Student: The target is an HPt domain-containing protein from Candidatus Roizmanbacteria: MTFDIKEYKQSYLDSARLLVNKMKKILLLGPSIEEIKTFHRLAHSLKSQALVMGFQYIGLTGRALEAIFKELLDKKGIIKIDAENIDIYKKALKSVENSLDKIEKNDEEADLTETIKELEEIAGVPVLSLLKLKV

The starting antibody Fv, numbered sequentially along each chain, is: VH: QVQLVQSGAEVAKPGTSVKLSCKASGYIFTRGNMQWVKQRPGQGLEWIGTIKLRTGDAGYAQKFQGKATLTADKSSKTVYMHLSSLASEDSAVYYCARLEFIGIKEYEYWGQGTSVTVSS VL: DIVMTQSHLSMSTSLGDPVSITCKASQDVDGILAWYQQKPGQSPRRLIYSAANRDIGVPDRFTGSGAGTDFTFTISSVQAEDLAVYYCQQYGWKPFTFGGGTKLEIK

Computed backbone of the complex, before any changes:
């Protein structure tokens, strides 16, 4: 799916930054079940918007976070979020912010392979293998 | 060459338990996930659950919560599935399958299956 | 849980003809869908992963396609050794779920 990035770039950046800011806010203190549900929806949106724009790394980062938080939501909060994992999620969101800055300046996203590998280990589902390399 | 070798057939009485094993060879045991699949005679495939080989974290389908328990022993490169409170509907072939993520590639390997028969 | 539906329990085809097997997910699976072949008395064998990627050693006549909730598995020219039951599986969202299977009969 391809769009002329120049026509939609600022609209995407505004939306994606809003999503990331809301997600960061949720992680400040151990999120409630309602906040886990919200984070899951925001991660889905981050994934979907990025993939439509062709930003695979941001999109796959969103996929990994979506899978992690869906599992947390399905367990109805019986398993609390590990403090070490919260730091991993915060780091991932910072990497997305840095990538959005790179898109704004250079029209291309950052390589988030190491971020995605770290999240994939927690998620336990395919993430990085969904990357479609240009030939 | 990766091989998953499962323990031998089991015959058990209702109300008892059984512990099935799946031993890995040829690869680093701590990479990937081990999933388990049930197949009753003449029926389709049912996903039971998965265990992360590096951490031992396991997850299960709702139908198998409380029925199946997955554990891993890194020293013997073996994953175990404990089935409790056996009933006739637990008579099936049980497969282990290993899924690995290496870079952008996905690799998957299956055991030969273990037959469990629950007889009154 | 994501329900995977294969609408046909069985399909008959002739040698050399194409056949397509469909699978519908109850919600989007992000293309994280596999197709398995199981011959009588054997373990399942994965043929396709991530909707369209052929696994190692899988002949070119086997293809997968689809996105969102609708997926198709195609054998371009059916051969005698293709007699089997074919299952789809989503493995993007726990719990992973299989379709009910479609038995391919060759006449």
């Amino acid at each position: 799916m391809t769009f002329d990035i120049k026509e939609y770039k600022q609209s995407y950046l505004d939306s994606a930054r809003l999503l990331v800011n809301k997600m960061k806010k949720i992680l400040l203190l151990g999120p409630s079940i309602e906040e886990i549900k919200t984070f899951h929806r925001l991660a889905h949106s981050l994934k979907s918007q990025a993939l439509v724009m062709g930003f695979q790394y941001i999109g796959l980062t969103g996929r990994a976070l979506e899978a992690i938080f869906k599992e947390l939501l399905d367990k109805k909060g019986i398993i609390k979020i590990d403090a070490e994992n919260i730091d991993i999620y915060k780091k991932a969101l910072k990497s997305v912010e840095n990538s959005l800055d790179k898109i704004e300046k250079n029209d291309e996203e950052a390589d988030l392979t190491e971020t995605i590998k770290e999240l994939e280990e927690i998620a336990g589902v395919p993430v990085l293998s969904l990357l479609k390399l240009k030939v | 060459q990766v091989q998953l070798v499962q323990s031998g057939a089991e015959v058990a009485k209702p109300g008892t338990s059984v512990k099935l094993s799946c031993k890995a060879s040829g690869y680093i045991f701590t990479r990937g996930n081990m999933q388990w699949v049930k197949q009753r005679p003449g029926q389709g495939l049912e996903w039971i659950g998965t265990i992360k080989l590096r951490t031992g974290d396991a997850g299960y389908a709702q139908k198998f919560q409380g029925k199946a328990t997955l554990t891993a022993d890194k020293s013997s490169k073996t994953v175990y599935m404990h089935l409790s409170s056996l009933a006739s509907e637990d008579s099936a072939v049980y497969y282990c399958a290993r899924l690995e993520f290496i870079g952008i590639k996905e690799y998957e390997y299956w055991g030969q299956g273990t037959s469990v028969t629950v007889s009154s | 849980d994501i329900v995977m539906t294969q609408s046909h329990l069985s399909m008959s085809t002739s040698l050399g003809d194409p056949v397509s097997i469909t699978c519908k997910a109850s919600q989007d699976v992000d293309g994280i869908l596999a197709w398995y072949q199981q011959k009588p008395g054997q373990s399942p064998r994965r043929l396709i992963y991530s909707a369209a990627n052929r696994d190692i050693g899988v002949p070119d006549r086997f293809t997968g396609s689809g996105a969102g909730t609708d997926f198709t598995f195609t054998i371009s020219s059916v051969q005698a050794e293709d007699l089997a039951v074919y299952y789809c599986q989503q493995y993007g969202w726990k719990p992973f779920t299989f379709g009910g299977g479609t038995k391919l009969e060759i006449k």

Tutor: All structures and binding effects here are computed predictions, not experimental measurements.

Student: What happens with the light-chain changes L:D30S and L:Y91R?

Tutor: They give a large predicted loss. In the parent sequence, L:D30 in CDR-L1 forms salt bridges with the target's K47 and R63 (target residues carry no prefix), while L:Y91 in CDR-L3 rests on P126. The variant has no reliable pose, but removing a negative charge and adding a positive one plausibly suits this basic patch poorly.

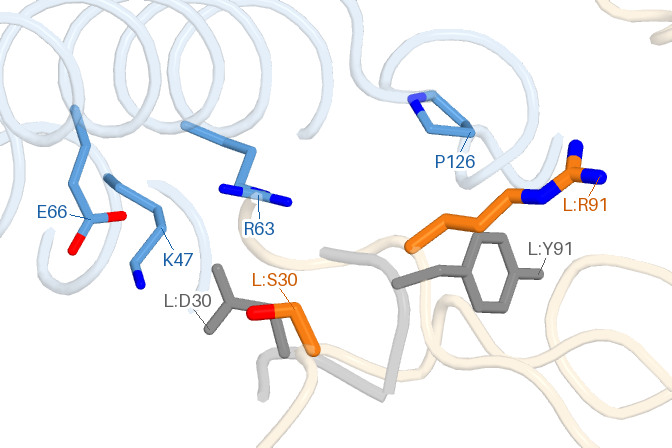
L:D30S and L:Y91R near K47, R63, E66 and P126, with old side chains gray, new ones orange and target residues blue. Dashes in these pictures mark polar contacts in a single prediction; only those that persist from model to model count as bonds in the text.

Student: How about the heavy-chain change H:F101Y, with L:I32L and L:G92Y?

Tutor: That variant comes out far behind in the prediction. Originally, H:F101 in CDR-H3 covers E120, V125 and P126; L:I32 touches R63, P126 and L130; and the L:G92 backbone hydrogen-bonds to R63. Tyrosine in place of glycine might crowd that bond, though the new pose is too uncertain to tell.

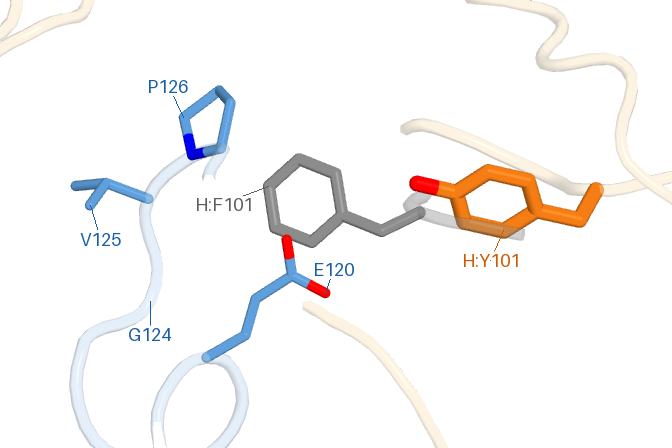
H:F101Y, overlaid on the parent pose, near E120, V125 and P126.

Student: And L:G92S with L:W93E, in CDR-L3?

Tutor: The predicted loss is large, and no dependable pose emerges. L:W93 normally lies against E66, A67 and K70. Glutamate gives up that broad ring and could repel E66, but the serine may contribute too.

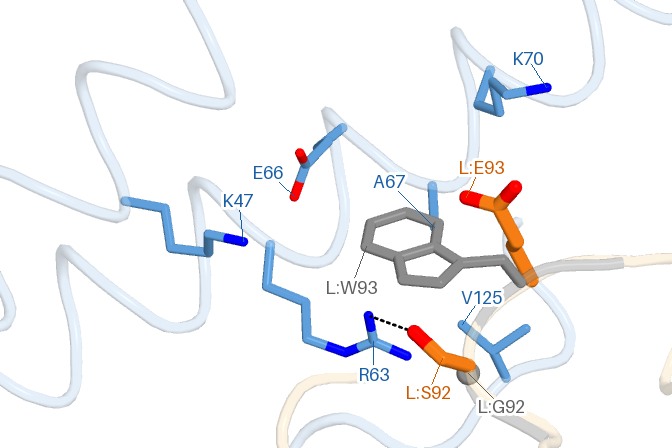
L:W93E and L:G92S near R63, E66, A67 and K70.

Student: What do H:N33T, L:D30W and L:Y91M do?

Tutor: They put the design far behind in the prediction. H:N33, in CDR-H1, only grazes G124, so the likelier costs are the L:D30 salt bridges and the L:Y91 ring on P126. Without a trustworthy pose, that remains an inference.

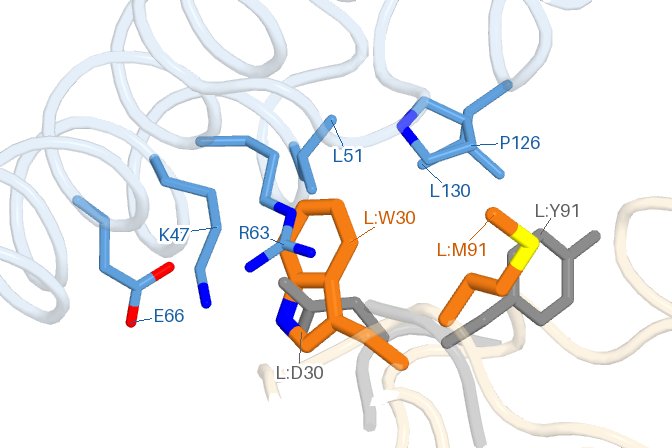
L:D30W and L:Y91M near K47, R63 and P126.

Student: Suppose we combine H:F101I and L:Y91A?

Tutor: This is a predicted loss. L:A91 still touches P126, but H:I101 keeps only E120, letting go of V125 and P126. Isoleucine branches close to the backbone and may fit this nonpolar loop less well, although shrinking L:Y91 could also matter.

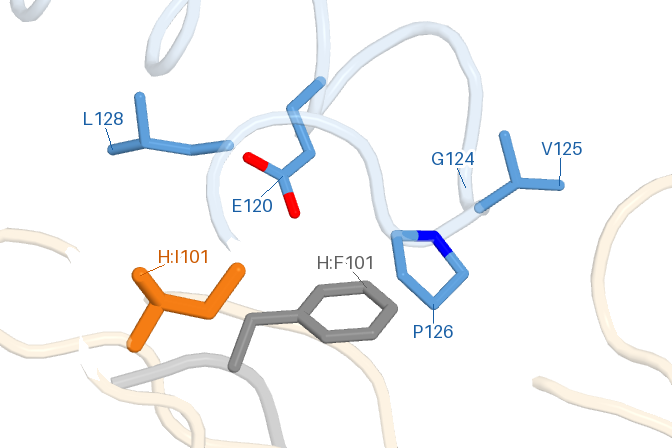
H:F101I near E120, V125 and P126.

Student: What about H:N33T, H:F101Y and H:E106R?

Tutor: Together they bring a large predicted loss. In the parent sequence, H:E106 of CDR-H3 sits against P126 and hydrogen-bonds to S129. Arginine is longer and cannot accept a hydrogen bond as a carboxylate does, but the variant's placement is too doubtful to single out a cause.

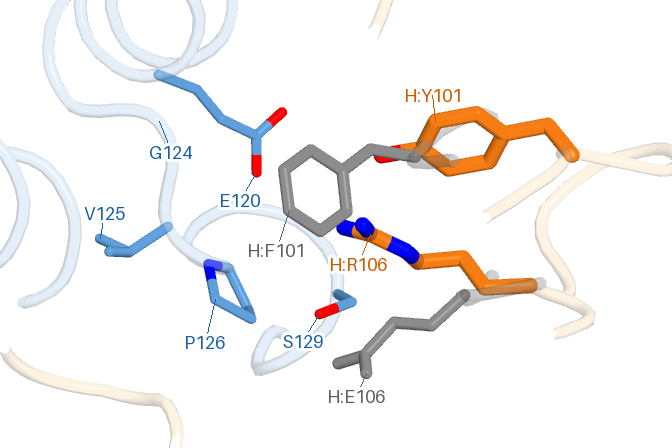
H:F101Y and H:E106R, overlaid on the parent pose, near V125, P126 and S129.

Student: How does H:E106N fare with L:D30I and L:I32F?

Tutor: It comes out far behind in the prediction, with no credible pose. The acids that engage S129, K47 and R63 are gone, and phenylalanine may be too bulky for the space L:I32 fills beside P126 and L130.

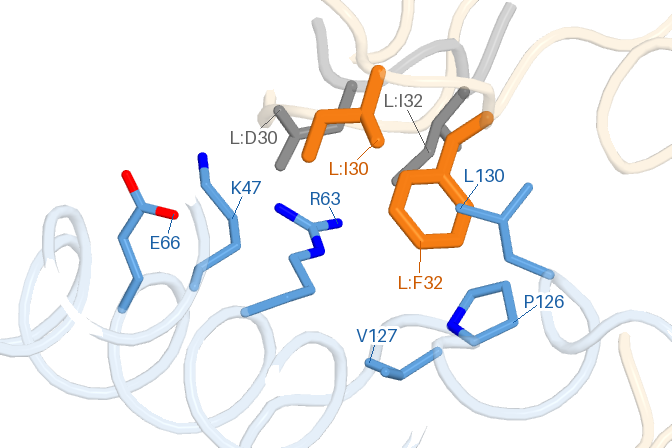
L:I32F and L:D30I near K47, R63, P126 and L130.

Student: And a pair of histidines, H:F101H and H:E106H?

Tutor: A large predicted loss follows, and the pose is unresolved. Both parent residues lean on P126. Histidine is more polar than phenylalanine and lacks glutamate's charge, so it may imitate neither well.

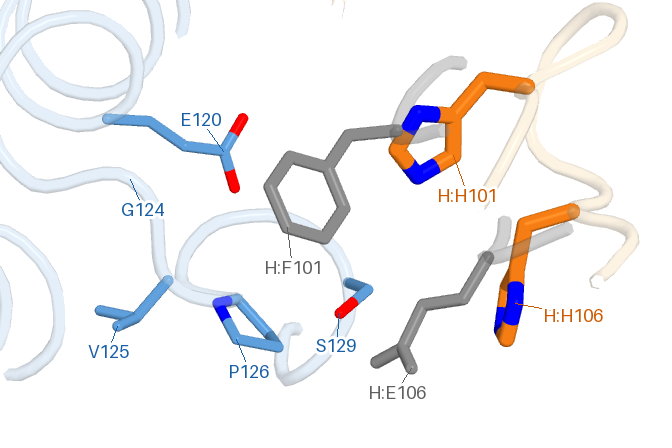
H:F101H and H:E106H, overlaid on the parent pose, near V125, P126 and S129.

Student: What comes of H:I104R, L:Q27R and L:Y91N?

Tutor: The trial comes out behind in the prediction. H:I104 in CDR-H3 nestles against L128 and L133; arginine keeps L133 and hydrogen-bonds to Y57, but leaves L128. L:N91 still meets P126, and position L:27 makes no lasting contact either way. H:F101 and L:K94 both slip off V125, so lost nonpolar packing may outweigh the added hydrogen bonds.

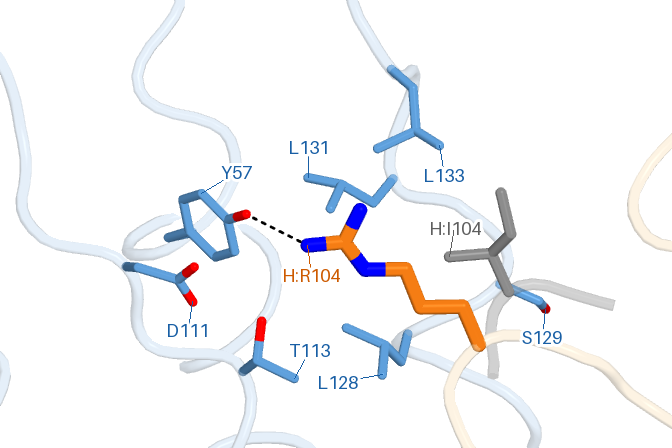
H:I104R near Y57, L128 and L133.

Student: What about H:N33R with H:K105E?

Tutor: That is a predicted gain, and it becomes the parent sequence, replacing the starting design. Where asparagine barely reached G124, H:R33 packs against it and hydrogen-bonds to the E121 backbone. In CDR-H3, H:K105 had no stable partner, whereas glutamate forms a salt bridge with K132. Longer reach and complementary charge could both help.

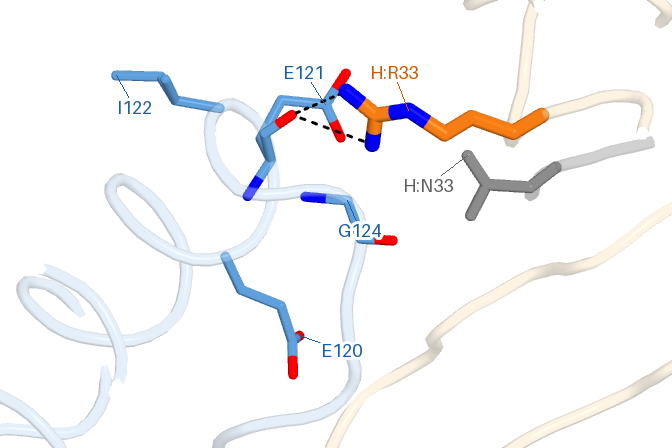
H:N33R near E121, I122 and G124.

Student: From there, what do H:F101Y, H:E106V and L:S50M give?

Tutor: They give a large predicted loss. L:M50 in CDR-L2 settles on P126 and L130, improving on serine's glancing contacts. However, H:Y101 merely brushes E120, H:V106 loses the hydrogen bond to S129, and L:D30 parts from K47. The new packing apparently cannot replace the CDR-H3 hold around P126.

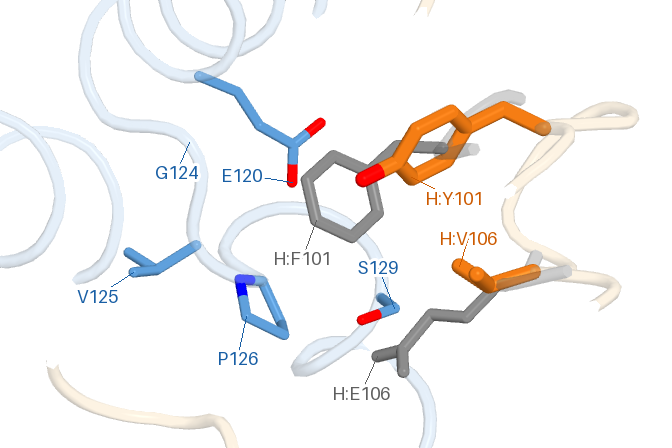
H:F101Y and H:E106V near E120, V125, P126 and S129.

Student: And H:R33Q with H:E105W?

Tutor: The prediction is about level, so the parent sequence stays. H:Q33 hydrogen-bonds to the backbone of G124 instead of E121, while H:W105 loses the K132 salt bridge and finds no steady partner. That bridge seems dispensable here, or new backbone bonds from H:K52 to I122 and L:K94 to K70 compensate.

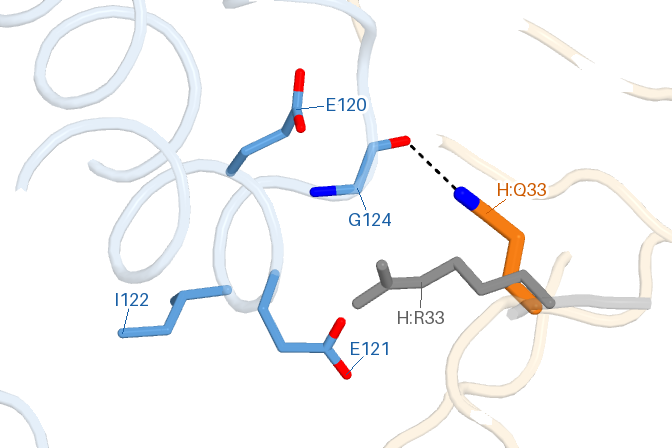
H:R33Q near E121, I122 and G124.

Student: How do L:A51F and L:K94W turn out?

Tutor: They come out ahead in the prediction and are carried forward. L:F51 in CDR-L2 reaches L133, where alanine made no steady contact. L:W94 gives up lysine's salt bridge with E71, but spreads over E71, D74, K76 and G77 and hydrogen-bonds to D74. Meanwhile H:R33 takes over the pairing with E71. The rings probably bury more surface, though their contributions cannot be separated.

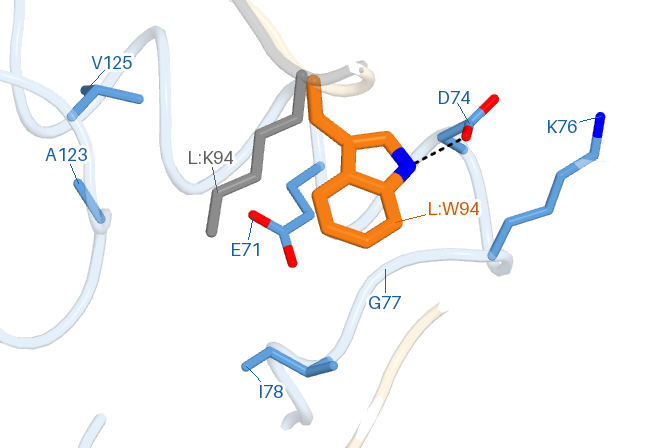
L:K94W near E71, D74, K76 and G77.

Student: What about H:R33Q, L:D30R and L:W93Y?

Tutor: The result is a large predicted loss, without a convincing pose. Glutamine cannot keep the salt bridge to E71, tyrosine offers a smaller ring to E66, A67 and K70, and L:R30 would face the like charges of K47 and R63. H:R33Q appeared earlier in a level trial, but that preceded its E71 pairing, so it may matter now.

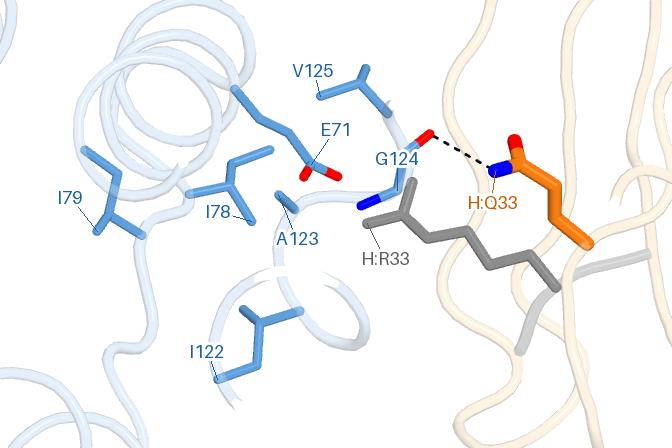
H:R33Q near E71, I122, A123 and G124.

Student: And H:G59S, H:F101L and L:Y49K?

Tutor: These bring a predicted gain and are kept. Glycine hardly touched the target, whereas H:S59 in CDR-H2 hydrogen-bonds to E71 and rests on K75. H:L101 retains E120, V125 and P126, and H:L99 joins it on P126. The framework change L:Y49K swaps a hydrogen bond to K132 for a nearby like charge, which does not explain a gain; it may simply be tolerated.

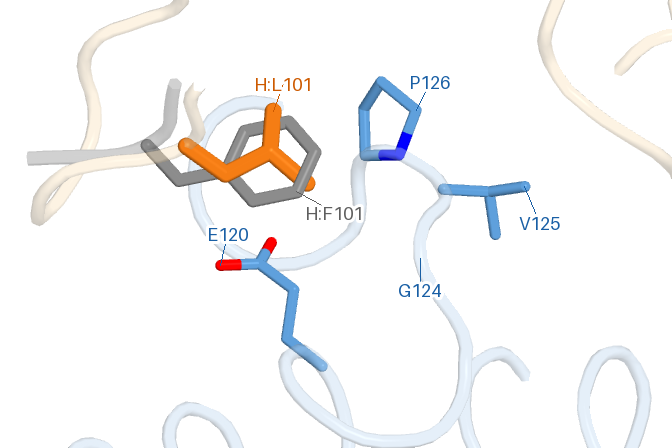
H:F101L near E120, V125 and P126.

Student: Which design is best overall?

Tutor: This latest one, which comes out far ahead of the start in the prediction, with a confidently modelled interface. It carries H:N33R, H:G59S, H:F101L, H:K105E, L:Y49K, L:A51F and L:K94W: VH: QVQLVQSGAEVAKPGTSVKLSCKASGYIFTRGRMQWVKQRPGQGLEWIGTIKLRTGDASYAQKFQGKATLTADKSSKTVYMHLSSLASEDSAVYYCARLELIGIEEYEYWGQGTSVTVSS VL: DIVMTQSHLSMSTSLGDPVSITCKASQDVDGILAWYQQKPGQSPRRLIKSFANRDIGVPDRFTGSGAGTDFTFTISSVQAEDLAVYYCQQYGWWPFTFGGGTKLEIK

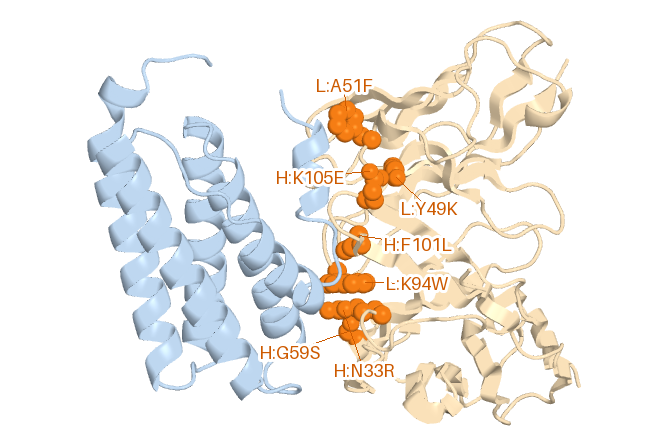
The final complex, with the target pale blue, the binder pale orange and side chains that differ from the start as orange spheres.

Student: So what does this target want from a binder?

Tutor: The predictions favor nonpolar cover over V125 and P126, with leucine or phenylalanine at H:101, supported by L:I32, L:Y91 and L:F96. L128 and L133 suit hydrophobic partners, H:I104 and L:F51 respectively. Tryptophans at L:93 and L:94 cover the surface from E66 to E71, with L:W94 also reaching G124 and V125 in the final model.

Around that packing, they favor L:D30 facing K47 and R63, the L:G92 backbone bonding to R63, H:E106 at S129, and H:R33 and H:S59 at E71. H:E105 complements K132 but seems less essential.

They disfavor replacing L:D30, L:G92, L:W93 or H:E106, and putting tyrosine, histidine or isoleucine at H:101. Every trial combines changes, so these preferences for individual positions remain inferences.